Substitutions in a nanobody against a sugar ABC transporter substrate-binding protein

The starting design was a nanobody modelled against several strands and a neighbouring loop of its target, a sugar ABC transporter substrate-binding protein from Gammaproteobacteria. All structures and binding outcomes here were computed, not measured.

Target sequence: MQVKSLLAIGALVIAGPTFAKEYPVGGPVHVNGMEIASSYLLDIETDPMPMSMDMGKDVIHLETDVHATADNKWGFPADAWIPYLSVDYVVQKVGDSNFLEFGQMLPMSAADGSHYAHSVKMGGPGTYKVTLKYTAPDEKGYERHVDKATALPQWFKPFTETFTFKYPQ

Starting nanobody: QVQLQESGGGLVQPGGSLRLSCAASGFLLRFADLSWVRQAPGEGREWVSSILRFDDKPYYADSVKGRFTIARDNVKNTLYLLMDSLKSDDTAVYYCARGGTMSSDFVSWGQGTQVTVSS

Predicted starting complex, target first:
């Protein structure tokens, strides 16, 4: 059939493939034997698809990356993703106390590794503050040895990290 | 089975006070994110206040700050909304809601209780 292969110059260069760009939210920070960072992405889809999620404008994929540091006390290899965390989030908008988004992040896999994330419907352009609460894996039943020969120390106590970021970026 | 039952609404004059209650069954309030949401006649839902499992820090919409107080009683498994300095604009059906966000993602709702502020 016809080929019109000779005139797509320039226009295709502008409309290059859509990659999931990460927009920084905060970190990295080093705490409790972990390196923690947060970012958001746009146009992320998951399986299973959340039944209540609004796929409309201003929905972000808010994530936190949590990896063991070399000095961690729990037997993880350095840079290993830490499973079984409980991560709660609260997102507030600077100057608008009528905006409040909150929930619990889900563990998930992506092409670049495992992380914790949740979709968040933002309140339009602005400056936002996110607070993330990290609770140790034992809350979700992750066991540790406590015998004298192989014991690990008690898990860290729940702690928070707070970041300020602009949306959109 | 998860259930939420609101009570304590009624007719009150401007400047008056009411206490709304929301009795929960089928789940424990201490493990849930909880909100009050109201709907005036012919209006959409308006978020009023939340108290989260995150901690006991309450959150309020601007329209009710300083006048309303949210409280959770984990012994009675009951959520409260203490409303002071009521105005006609507070007239609405008030709903207790479990989970979700400020906009629309509540997973359970009560039947609602009518609050009417009029002289």

Numbering runs sequentially along each chain and follows no antibody scheme. CDR2 supplied much of the interface: L52 rested on the target's V90 and F102, R53 formed a salt bridge with target D88, F54 lay across the strands, and Y59 leaned on target L100. From the framework, W47, D62 and K65 met the target loop carrying S97 and N98. D33 in CDR1 touched target F102, and T101 in CDR3 hydrogen-bonded to target E101. This design was the initial baseline, the best design so far, from which each mutant was made and against which it was judged.

The first mutant carried S50F, replacing a CDR2 serine that only grazed the target's L100 and F102. Computed binding went down sharply. No reliable complex emerged, so the cause could only be inferred: a phenyl ring may have needed more room than this site offered.

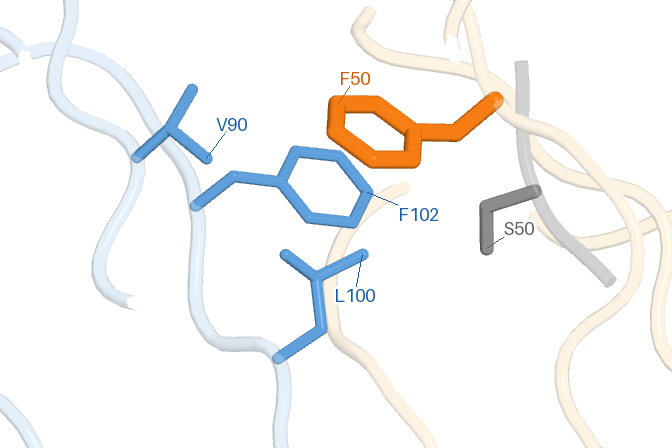
S50F is shown with the old side chain in gray, the new one in orange, and target V90, L100 and F102 in blue. Throughout, dashed lines are the polar contacts of just the one model drawn; the text goes by what most predictions agree on, which may be fewer bonds.

Y59S exchanged the CDR2 tyrosine lying against target L100 for serine. The result was a large fall in computed binding, and the nanobody could not be placed with confidence. Serine was probably too short to cover the leucine as the aromatic ring had.

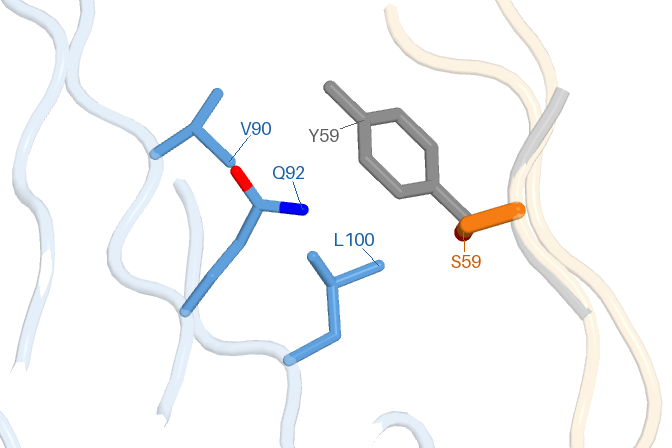
Y59S is overlaid on the baseline pose beside target V90, Q92 and L100.

In CDR2 again, L52Y put tyrosine where leucine had nestled against the target's V90 and F102. Computed binding dropped steeply. The pose was uncertain, but a longer, rigid ring with a polar tip plausibly fitted this hydrophobic patch poorly.

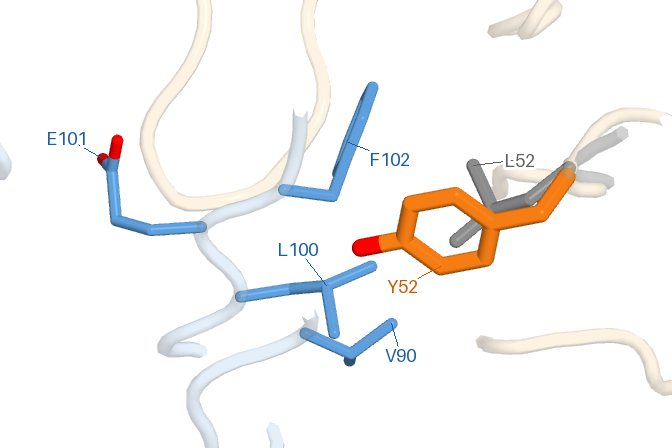
L52Y is overlaid on the baseline pose near target V90, L100 and F102.

L52R replaced the same leucine, the neighbour of target V90 and F102, with arginine. This too sent computed binding far down and left no dependable pose. Arginine is flexible, but its length and the cost of burying a charge among nonpolar groups may both have counted against it.

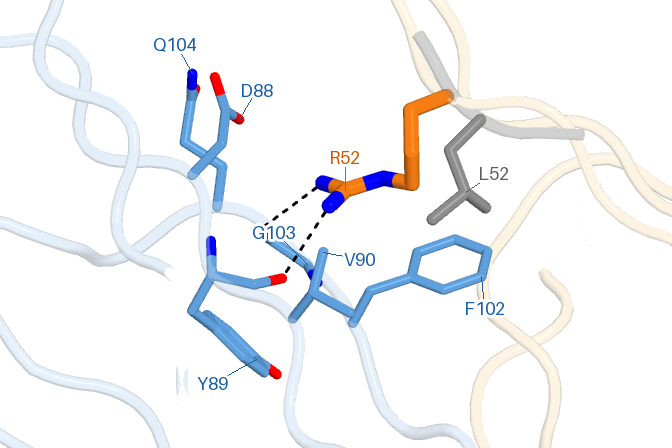
L52R appears with target D88, V90, F102 and Q104.

The next mutant combined D33Y in CDR1 with G100V and T101G in CDR3. D33 had rested on target F102, G100 had brushed that ring, and T101 had hydrogen-bonded to target E101. Computed binding went down. Y33 made hydrogen bonds to target D88 and the backbone of target G103 and Q104, V100 paired its backbone with that of target G103, and binder S103 bonded to target E101. However, G101 kept only faint contact, and binder D62 lost a hydrogen bond to target N98. The losses may have outweighed the gains, though no single substitution could be blamed.

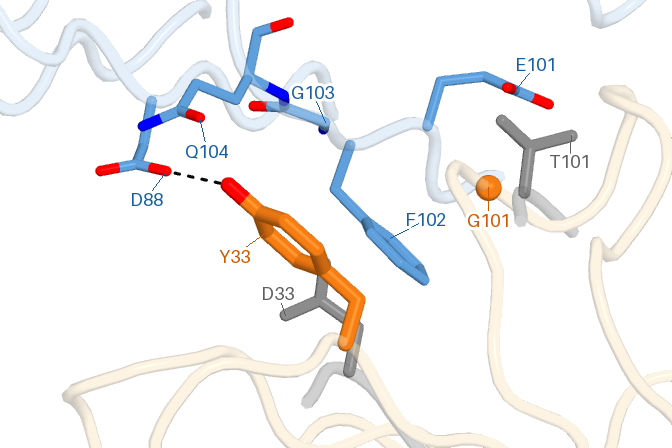
D33Y and T101G are shown with target D88, E101, F102, G103 and Q104.

Y59W, T101A and M102L were made together. Y59 had covered target L100, while in CDR3 T101 had bonded to target E101 and M102 had scarcely reached it. Computed binding fell a long way, with no trustworthy complex to inspect. The bulkier ring at position 59 and the missing hydroxyl at 101 were both possible causes.

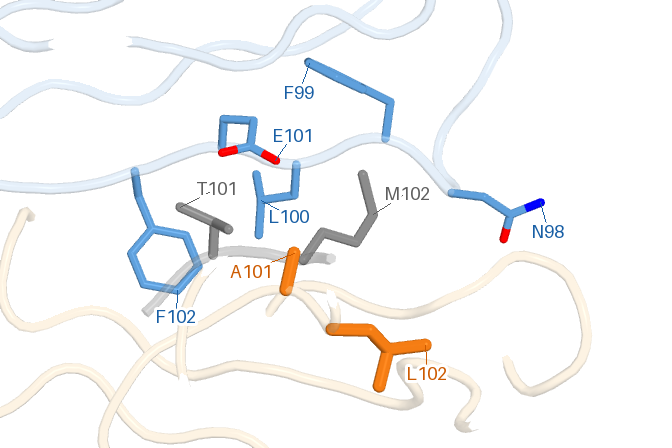
M102L and T101A are overlaid on the baseline pose near target L100, E101 and F102.

Another mutant joined L52I and F54W in CDR2 with G99D in CDR3. L52 had touched target V90 and F102, F54 had spanned target D88, V90, T131 and K133, and G99 had skimmed target F102. Computed binding stayed about level, so the starting design remained the baseline. I52 and W54 kept the same packing partners, although the backbone hydrogen bond from position 54 to target K133 disappeared, and D99 made no lasting contact. Gains elsewhere, including binder Y59 against target Q92, may have offset that loss. Isoleucine, similar to leucine in size and character, seemed acceptable in this combination.

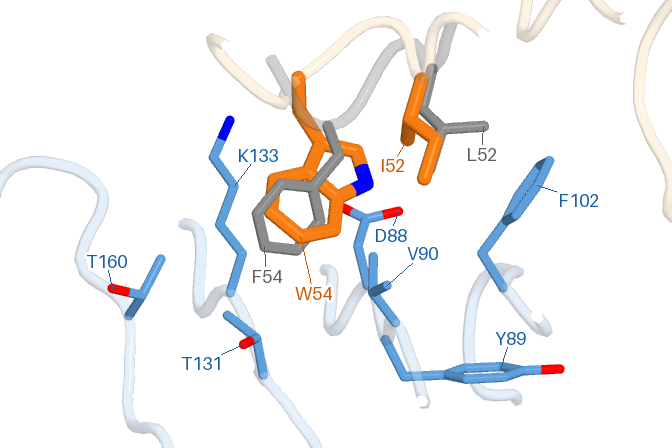
F54W and L52I appear with target D88, V90, F102, T131 and K133.

L52W placed tryptophan at the leucine's site against target V90 and F102. Computed binding went down heavily, and the model settled on no convincing pose. Together with the tyrosine and arginine results, this suggested a size limit that hydrophobic character could not overcome.

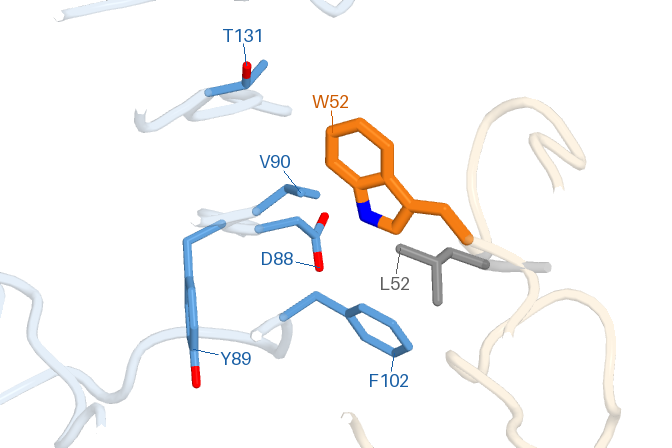
L52W is shown near target D88, V90, F102 and T131.

T101S removed a methyl group from the CDR3 threonine that touched and hydrogen-bonded to target E101. Computed binding went up, and this mutant became the baseline. Serine kept those contacts, settled against target F102 and added a hydrogen bond to its backbone. The smaller side chain may have allowed a closer approach to the strand while preserving the hydroxyl.

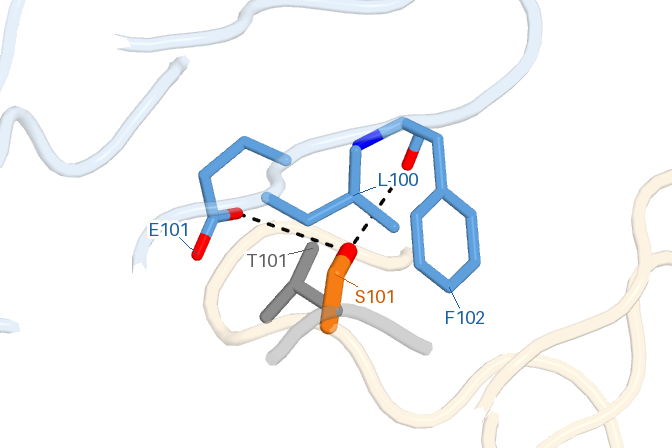
T101S appears beside target L100, E101 and F102.

On that background, F54M replaced the CDR2 ring that now lay over target D88, V90, T131, K133 and T160. Computed binding rose again, and the baseline carried both T101S and F54M from here. Methionine gave up target T160 but reached target Y89, retaining the other packing and the backbone hydrogen bond to target K133. Binder Y59 also gained contact with target Q92. A flexible, unbranched chain probably followed the surface of the strands more closely than a flat ring.

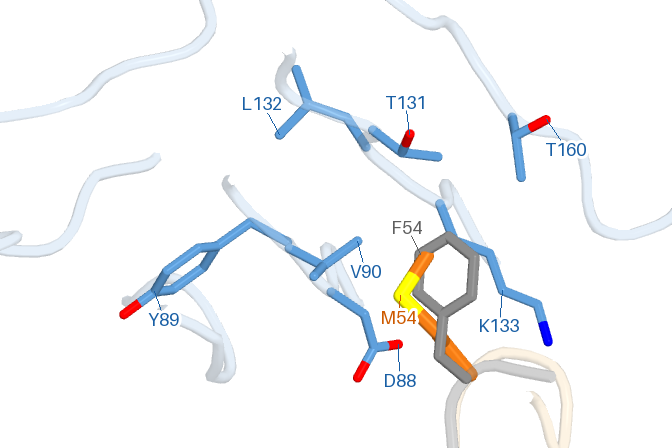
F54M is shown with target D88, Y89, V90, T131, K133 and T160.

S101D put aspartate in place of the serine that bonded to target E101 and touched target F102. Computed binding declined. Aspartate lost both partners and made only glancing contact with target H118. Its negative charge was likely repelled by the glutamate, to which it could no longer donate a side-chain hydrogen bond.

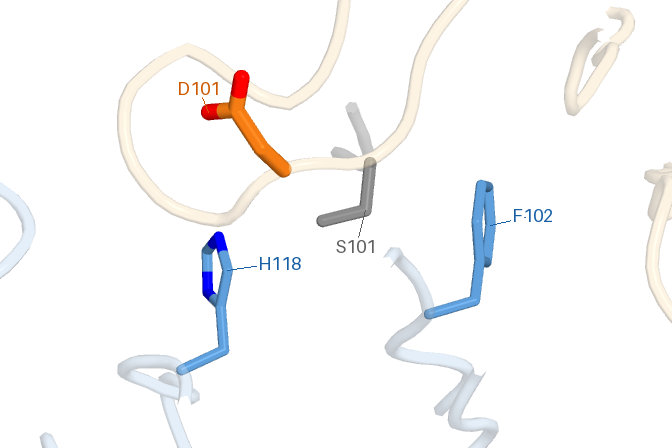
S101D is shown near target F102 and H118, with the baseline nanobody overlaid on the mutant's pose.

Y59D changed the CDR2 tyrosine, which by then rested on target V90, Q92 and L100, to aspartate. A steep drop in computed binding followed, without a credible pose. As with serine, a short polar side chain presumably could not replace the ring's broad contact with a largely nonpolar surface.

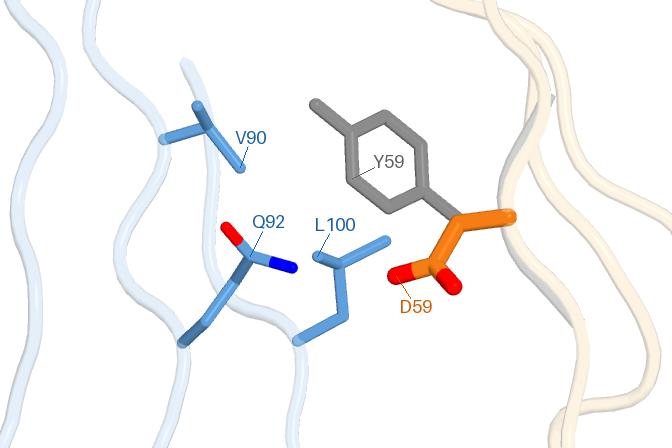
Y59D is overlaid on the baseline pose beside target V90, Q92 and L100.

A32S, M54I and G100V altered all three CDRs at once. A32 had made no consistent contact, M54 had stretched across the strands, and G100 had lightly touched target F102. Computed binding came out lower. Contacts at positions 32 and 100 were unchanged, and I54 kept methionine's packing partners but lost the backbone bond to target K133. Binder D33 lost a hydrogen bond to target Q104, and binder Y59 parted from target V90 and Q92. Isoleucine's branching near the backbone may have shifted CDR2, although its effect was not isolated.

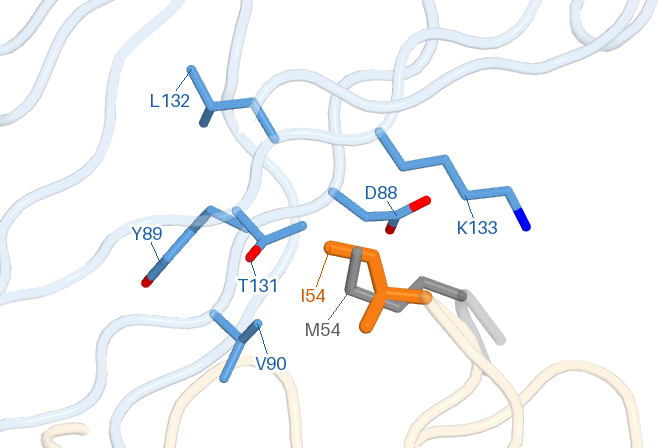
M54I appears with target D88, Y89, V90, T131 and K133.

S104Q lengthened a CDR3 serine that had no stable partner on the target. Computed binding was essentially unchanged, and the baseline stood. Glutamine just reached the target's E101, F102 and H118, apparently too loosely to matter.

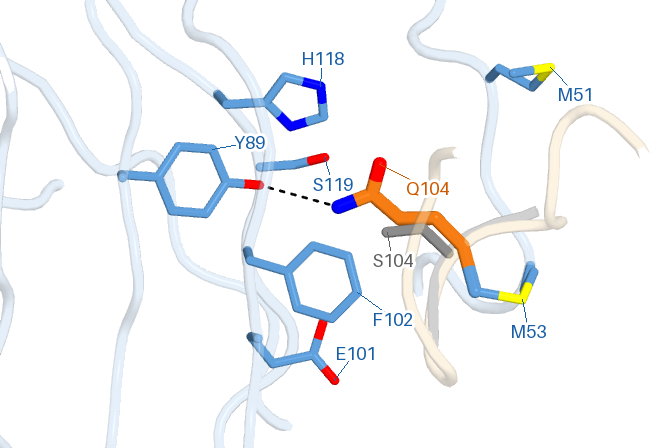
S104Q is shown near target Y89, E101, F102 and H118.

F106W enlarged another CDR3 residue that lacked a regular target contact. Computed binding held about steady, and the substitution was not kept. Tryptophan met target M51, but binder Y59 lost its packing against target V90 and Q92, so the changes may have cancelled out.

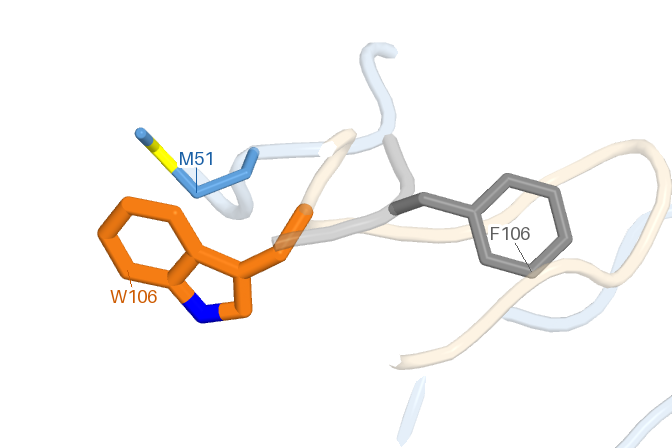
F106W appears beside target M51.

D33A trimmed the CDR1 aspartate, which in this baseline touched target F102 and hydrogen-bonded to target Q104. Computed binding went down by a wide margin. Alanine still touched the ring but could not make the hydrogen bond, which pointed to an important role for the carboxylate.

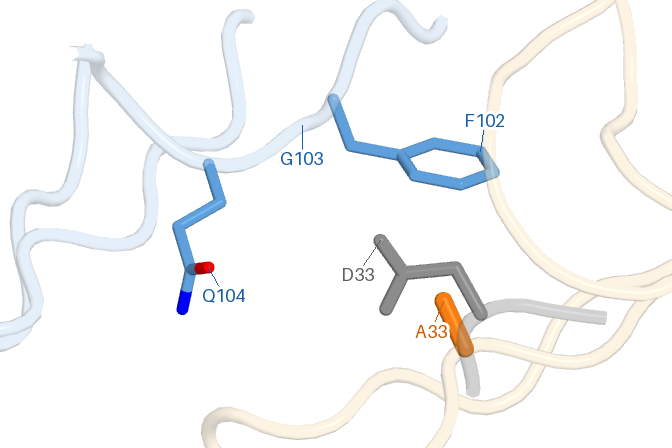
D33A is shown with target F102, G103 and Q104.

S101T, S104Q and D105G were combined in CDR3. S101 had engaged target E101 and F102, S104 had lacked a steady partner, and D105 had grazed target M51. Computed binding went up, making this the baseline. The restored threonine bonded to target E101 and packed against it and F102, while binder Q104 now hydrogen-bonded to target Y89 and the backbone of target F102. G105 had no persistent contact. Since S104Q alone had been neutral and serine had earlier outperformed threonine, glycine may have freed the loop to position the glutamine, but the gain could be assigned only to the combination.

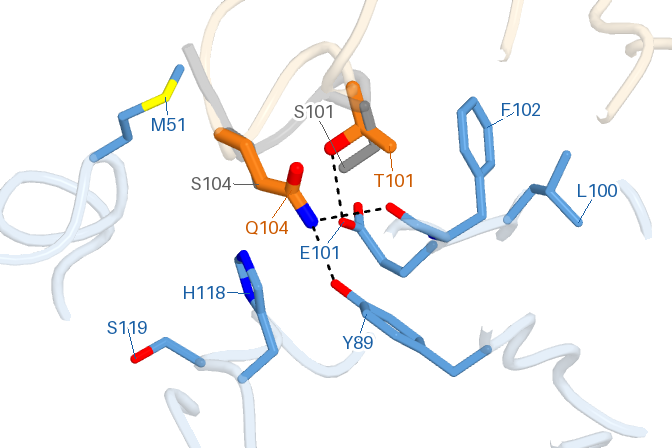
S101T and S104Q appear with target Y89, E101, F102 and H118.

That mutant was the best design overall, with a confidently modelled interface and computed binding far above the start. Because position 101 had returned to threonine, it differed from the starting nanobody only by F54M, S104Q and D105G.

Final nanobody: QVQLQESGGGLVQPGGSLRLSCAASGFLLRFADLSWVRQAPGEGREWVSSILRMDDKPYYADSVKGRFTIARDNVKNTLYLLMDSLKSDDTAVYYCARGGTMSQGFVSWGQGTQVTVSS

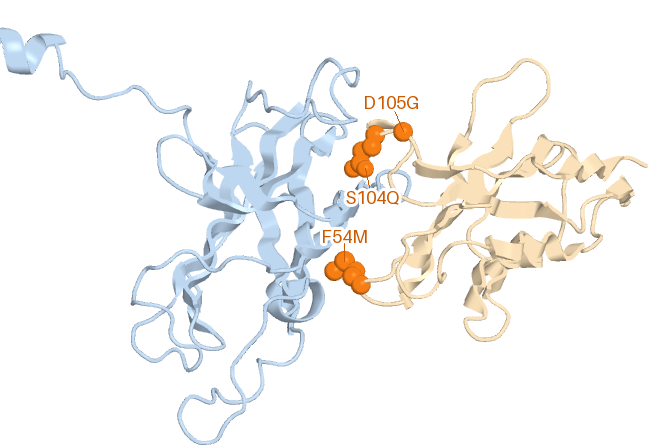
The whole final complex is shown with the target in pale blue, the nanobody in pale orange, and side chains that differ from the start as orange spheres.

The predictions favored a binder that covered the target's V90, L100 and F102 with side chains of closely matched size: a small residue at binder position 50, leucine or perhaps isoleucine at 52, and tyrosine at 59. At 54 they preferred flexible methionine, with its backbone bond to target K133 intact. Polar contacts surrounded this core, with D33 bonding to target Q104, R53 pairing with target D88 and E139, and a serine or threonine hydroxyl at 101 meeting target E101. Glutamine at binder position 104 was favored in the company of T101 and G105. Framework W47, D62 and K65 held the adjacent target loop, although they, like R53, were never varied. The predictions argued against bulky residues at 50 or 52, short polar replacements at 59, a negative charge at 101, and trimming D33 to alanine.